# Nanobody design against a Pseudomonas tail assembly chaperone

The target is a tail assembly chaperone from Pseudomonas, or possibly one domain of it.

Target sequence: MAKISFQQNPTFKVDVEIPRVGGSAVKVPFTFNYLNRDQLAEFTDAEIQYSKEISDLIKDEQPSVKEVSAKAEEFQFDQLKKAINSWGFSEDLTDDNLRAVIRSAVAVPIAILDAYKGAYNKAREGNLPA

Starting nanobody, numbered sequentially along the chain: QVQLQESGGGLVQAGGSLRLSCAASGTIVKHFARGWYRQAPGKERELVAGISYRGSTNYADSVKGRFTISRDNAKNTVYLQMNSLKPEDTAVYYCAVNPVPTGPNPEAVAYWGQGTQVTVSS

Structure prediction before any mutation:
Amino acid sequence: MAKISFQQNPTFKVDVEIPRVGGSAVKVPFTFNYLNRDQLAEFTDAEIQYSKEISDLIKDEQPSVKEVSAKAEEFQFDQLKKAINSWGFSEDLTDDNLRAVIRSAVAVPIAILDAYKGAYNKAREGNLPA
Amino acid sequence: QVQLQESGGGLVQAGGSLRLSCAASGTIVKHFARGWYRQAPGKERELVAGISYRGSTNYADSVKGRFTISRDNAKNTVYLQMNSLKPEDTAVYYCAVNPVPTGPNPEAVAYWGQGTQVTVSS
């Protein structure tokens, strides 16, 4: 009988429904990083911090939509860099291309993060393909 | 300024239905995730349902199959259809607006509504 390691798979796969302007959404395969307990806590703390910063900004400074959008893009870049291992877009996964994806349409980075968060608990339980 | 207007709460008998609505004002939050949380007397506020801008949904286990969250982005309004209501569903229901997808931790929520009371009699 082979020995069983306690190590979890470092990644998991999700087909992400990517919205297209003027068309139907397209499924794009992603491989996401599995975050251990400490890494997930850090990821969650970043979301809490960002939510508080946005709330304070809107309440205190009356920012433009452009200013809030720019902060959202920066936060989404940081989170997606942590989450994405590889993607099924034809372009290489680079920082520049990730920024281009985020800026291409508001709905695209949201779709990727929703898919990541929705699948994460299932991956922890072993309910998703490797 | 972000303003949230909740409506649709009330008293209903067990097995009945209610539909909650939450209209949000403010251009800045149009693309934010939305959610419903509830707080029963003597208990902590808990996630009931969340919905992303794209319409991806998540539900607490206790309401799956009975509650449905939906959104109308043109009206910047989110709805909670509550069917097969139980006395355990009695709570103040709060709508939430958040720049990231809603989750079980209420401290991560950027904006809360004032709440609407739902009372389910046996």

Nothing here was measured: every structure and every effect on binding is a prediction.

## 1. P101V

Replacing the binder's CDR3 Pro101 with valine gave a predicted loss. Neither the starting sequence nor the variant could be placed reliably on the target, so contacts offered no explanation.

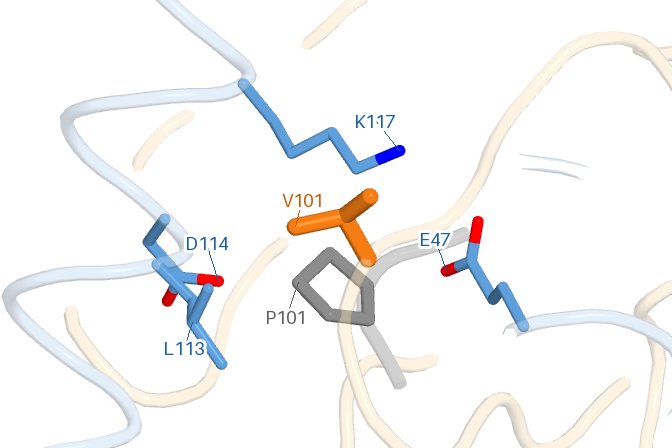
P101V near target Glu47, Leu113, Asp114 and Lys117, with the old side chain gray, the new one orange and target residues blue. Each close-up shows one of several predicted models, with close polar atoms joined by dashes; a bond that most other predictions lack is treated as absent in the text.

## 2. P99Q

Predicted affinity was lower with P99Q, also in CDR3. The binding mode remained uncertain. Glutamine frees the backbone that proline constrains, which may have loosened the loop.

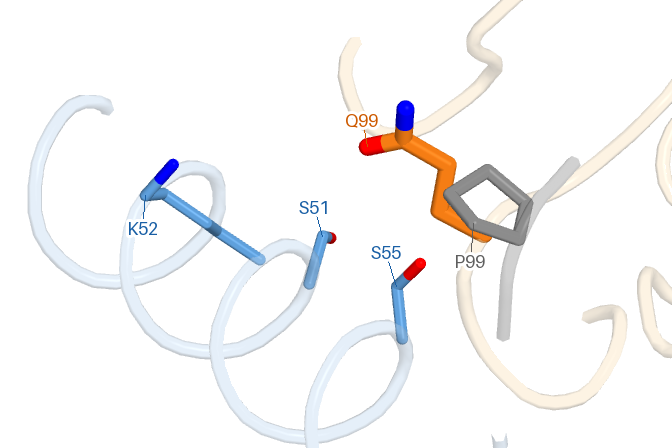
P99Q near target Ser51, Lys52 and Ser55, with the old binder laid onto the new pose.

## 3. S52A

The CDR2 mutation S52A was inferior by the score. It removed a hydroxyl, but with no dependable pose for either sequence, the loss could not be traced to a particular bond.

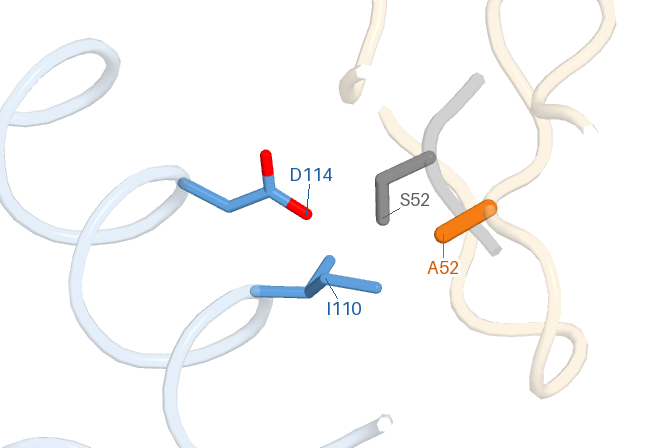
S52A beside target Ile110 and Asp114.

## 4. P104F

P104F, in CDR3, produced a large predicted gain and became the parent sequence. The nanobody now had a credible pose, yet Phe104 itself made no consistent contact with the target. The benefit was probably indirect: removing the proline or adding an aromatic ring may have changed how the loop folded.

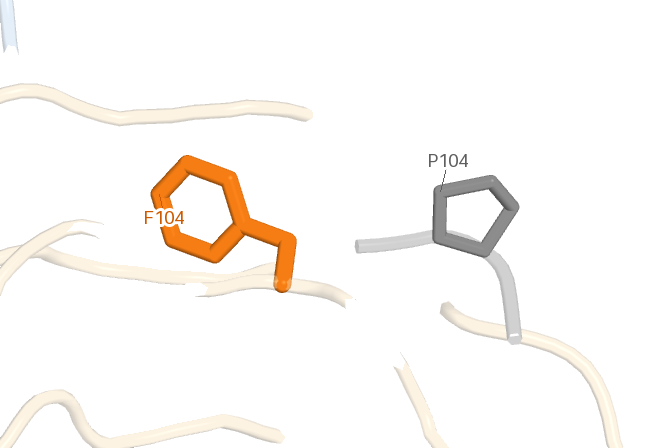
P104F, with the old binder laid onto the new pose and no target residue close enough to draw.

## 5. G103T

G103T left predicted affinity essentially unchanged, and the parent sequence was retained. Gly103 in CDR3 had only grazed target Lys117. Threonine brushed both Lys117 and Glu47, but these marginal contacts brought no net benefit.

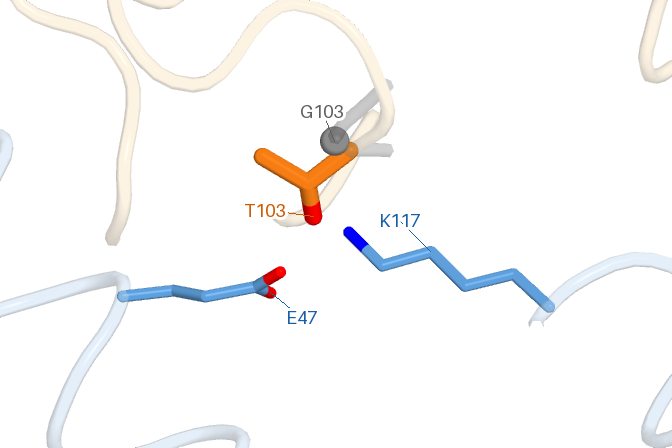
G103T near target Glu47 and Lys117.

## 6. G103S

Serine at the same position, G103S, was superior by the score and was carried forward. Like threonine, it added a faint contact with target Glu47 to the one with Lys117. In this variant, the binder's Tyr53 also gained packing against target Val106.

A small hydroxyl side chain plausibly suited these charged neighbours, while threonine's branching may have offset that advantage. The local contacts alone did not distinguish the two.

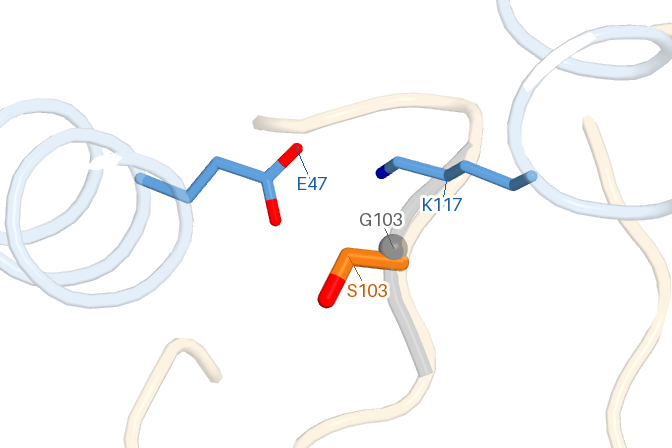
G103S near target Glu47 and Lys117.

## 7. P101W

P101W caused a large predicted loss. Pro101 had rested against target Ile110, and tryptophan kept that contact while reaching Ala72 and Gln76. The binder's Phe32 also met target Ile54, and its Arg54 met target Ala107.

These extra contacts did not make a better design. Since valine had also fared poorly here, proline's compact ring and backbone constraint may matter more than added hydrophobic surface.

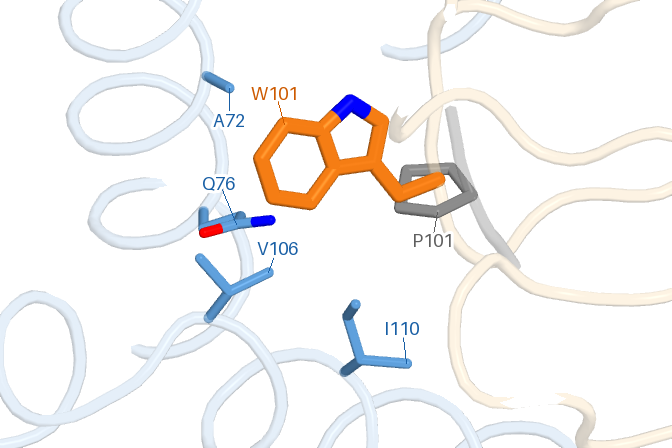
P101W among target Ala72, Gln76, Val106 and Ile110.

## 8. S103F

With S103F, predicted affinity was much lower. Where serine had lightly touched target Glu47 and Lys117, phenylalanine pressed against Lys117. The binder's neighbouring Thr102 lost its backbone hydrogen bond to that lysine, and Tyr53 lost its packing on target Val106.

The bulky ring probably disturbed the fit of the loop, and a new contact between binder Ile28 and target Val65 did not compensate.

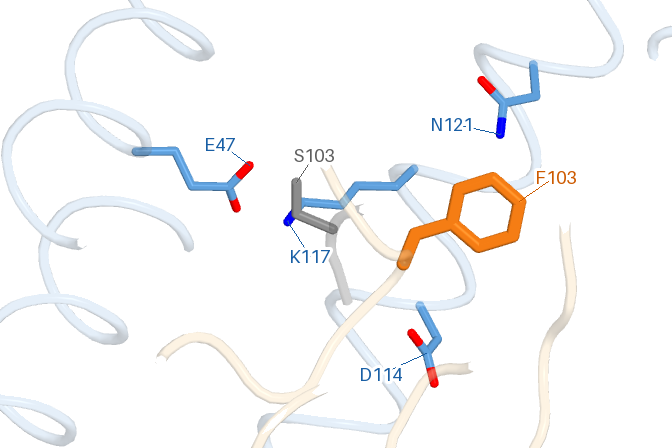
S103F near target Glu47, Asp114, Lys117 and Asn121.

## 9. I28L

The CDR1 mutation I28L was neutral by the score and was not adopted. Ile28 had packed against target Ile58 and Val68. Leucine kept both and added Val65, while the binder's Arg54 picked up target Pro19. This hydrophobic patch appeared to accept either aliphatic shape.

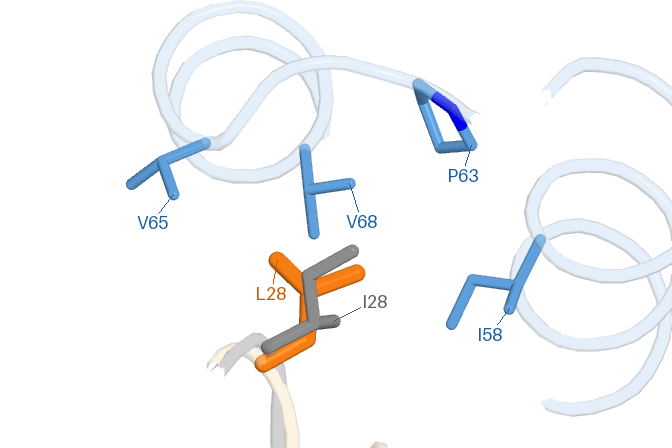
I28L beside target Ile58, Pro63, Val65 and Val68.

## 10. T102S

T102S was expected to hurt binding. Thr102 in CDR3 had packed against target Leu113, Asp114 and Lys117, holding the lysine with both a backbone and a side-chain hydrogen bond. Serine exchanged all of this for a hydrogen bond to Asp114.

Binder Phe32 gained packing on target Ile58, and binder Arg54 formed a salt bridge with Asp114, without recovering the loss. Threonine's methyl group likely both supplied packing and helped orient the hydroxyl.

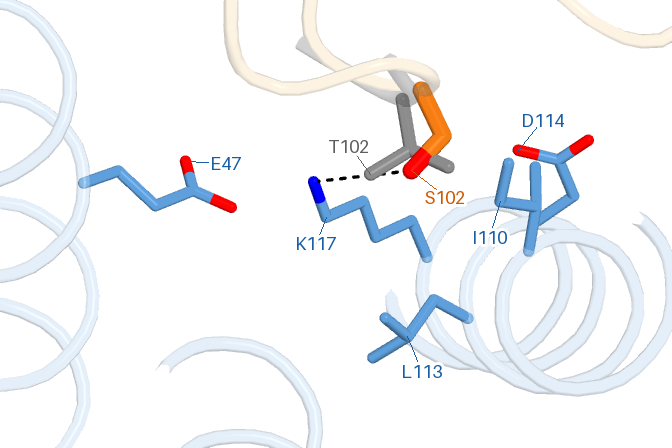
T102S among target Glu47, Ile110, Leu113, Asp114 and Lys117.

## 11. P99L

A large predicted loss followed P99L. Pro99 had sat against Ser51 and Ile54 on a target helix, whereas the leucine variant had no reliable pose. Both a polar and a hydrophobic replacement had now scored below proline, suggesting that its ring helped set the shape of CDR3.

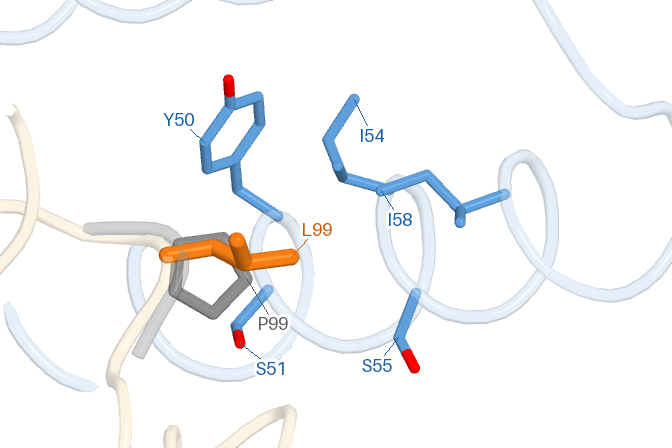
P99L near target Tyr50, Ser51, Ile54, Ser55 and Ile58.

## 12. R54G

Predicted affinity was higher with the CDR2 mutation R54G, which joined the parent sequence. Arginine had lain against target Ile110 and Ala111, while glycine only skimmed Ile110 and Asp114. Its neighbours gained instead: binder Ser56 packed against Asp114 and hydrogen-bonded to it, and binder Thr102 packed on Ile110.

Removing a long, charged side chain from a nonpolar spot may have let the loops settle closer to the target helix. Glycine's backbone freedom could also have contributed.

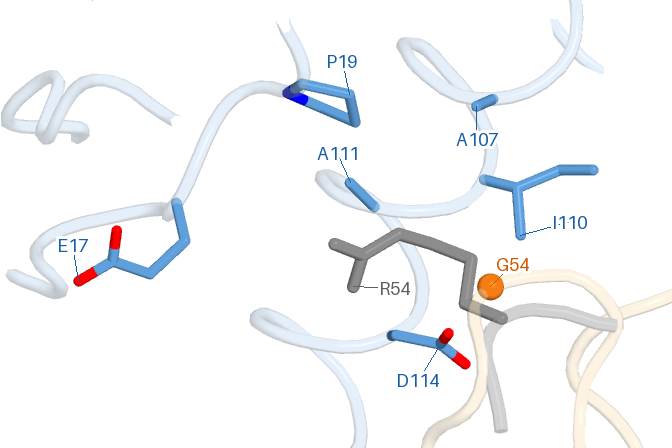
R54G near target Glu17, Pro19, Ala107, Ile110, Ala111 and Asp114.

## 13. N98K

N98K, in CDR3, was far inferior by the score. Asn98 had made only a glancing contact with target Ser51, and lysine made no lasting one. Binder Tyr53 lost its packing on target Ala107, and Thr102 lost both its packing on Ile110 and a hydrogen bond to Lys117.

New contacts formed between binder Phe104 and target Lys117, and between binder Ala110 and target Ser55. This pattern suggested that lysine rearranged a loop that asparagine had helped support.

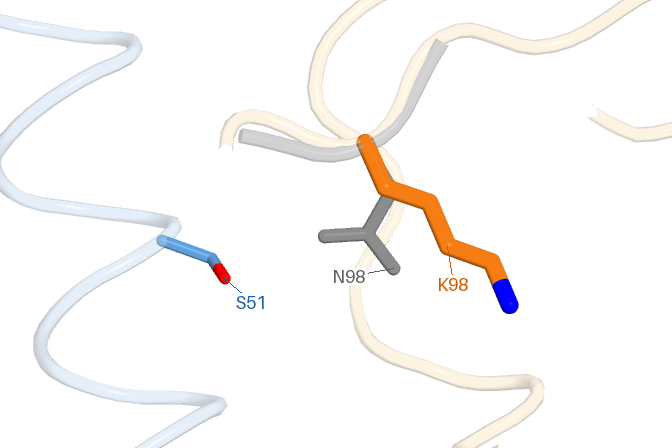
N98K near target Ser51.

## 14. H31I

The CDR1 mutation H31I lowered predicted affinity. His31 had packed on target Val106, but isoleucine met Val65 and Val68 instead. Binder Phe32 gained contacts with target Ile54 and Val68, while Tyr53 lost target Ala107.

Packing thus shifted away from the helix carrying Val106 and Ala107, apparently at a cost that the new hydrophobic contacts did not repay.

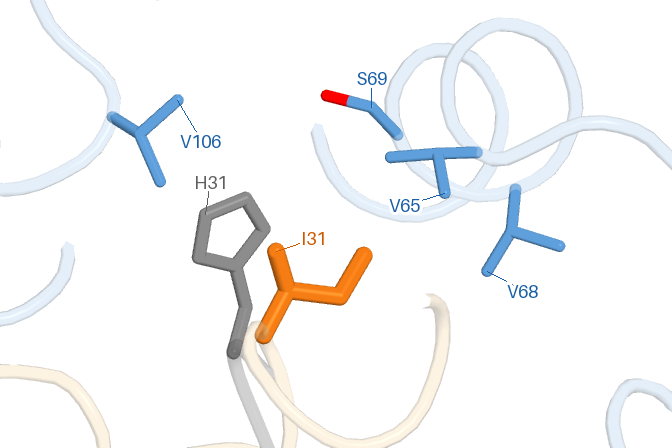
H31I among target Val65, Val68, Ser69 and Val106.

## 15. S56E

S56E made no appreciable difference to predicted affinity, so the parent sequence stood. Glutamate at this CDR2 position still packed against target Asp114 but lacked serine's hydrogen bond. Losing that bond and pairing two acids might have been expected to hurt, and the contacts did not explain the tolerance.

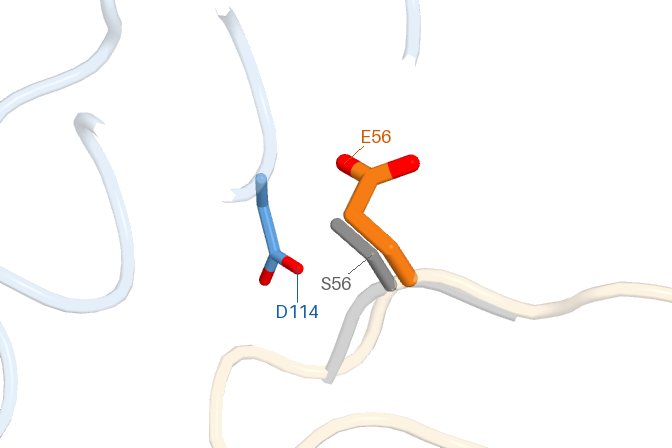
S56E beside target Asp114.

## The final design

The best design combined R54G, G103S and P104F. It was far superior to the start by the score and had a confidently predicted interface.

Final sequence: QVQLQESGGGLVQAGGSLRLSCAASGTIVKHFARGWYRQAPGKERELVAGISYGGSTNYADSVKGRFTISRDNAKNTVYLQMNSLKPEDTAVYYCAVNPVPTSFNPEAVAYWGQGTQVTVSS

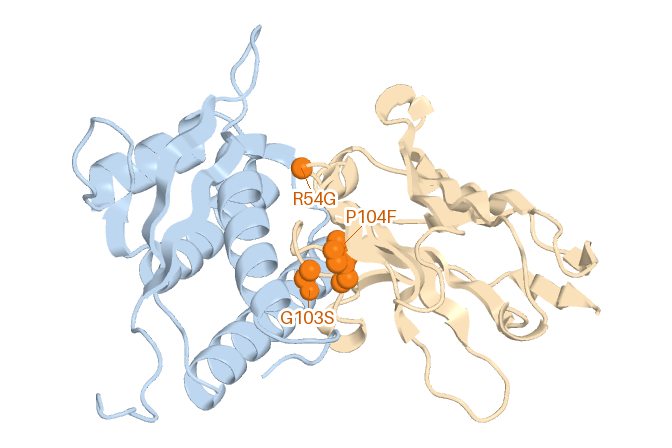
The final complex, with the target pale blue, the binder pale orange and the side chains that differ from the start shown as orange spheres.

## What this target wants from a binder

The predictions favored a binder spanning a largely helical surface. Along the target helix from Val106 to Lys117, binder His31 and Tyr53 covered Val106, Tyr53 also met Ala107 and Ile110, and Pro101 rested on Ile110. Thr102 combined packing with hydrogen bonds to Lys117, and even the change to serine was unfavorable. Ser52 and Ser56 offered hydroxyls to target Asp114, although the Ser56 bond appeared dispensable.

On the target helix from Glu47 to Ile58, binder Pro99 packed against Ser51 and Ile54, and Val100 against Glu47 and Tyr50. Binder Glu107 and Ala108 covered target Ile48, with the Ala108 backbone bonding to Ser51. Nearby, binder Thr27 and Ile28 covered the hydrophobic patch of target Ile58, Pro63, Val65 and Val68, with leucine serving about equally well at position 28.

The predicted gains came from residues with little direct contact: glycine at binder position 54, serine at 103 and phenylalanine at 104. The predictions favored keeping these along with Pro99 and Pro101, and avoiding lysine at 98, aromatic bulk at 101 or 103, and isoleucine at 31. New contacts were generally a poor trade when they displaced those of Tyr53 or Thr102.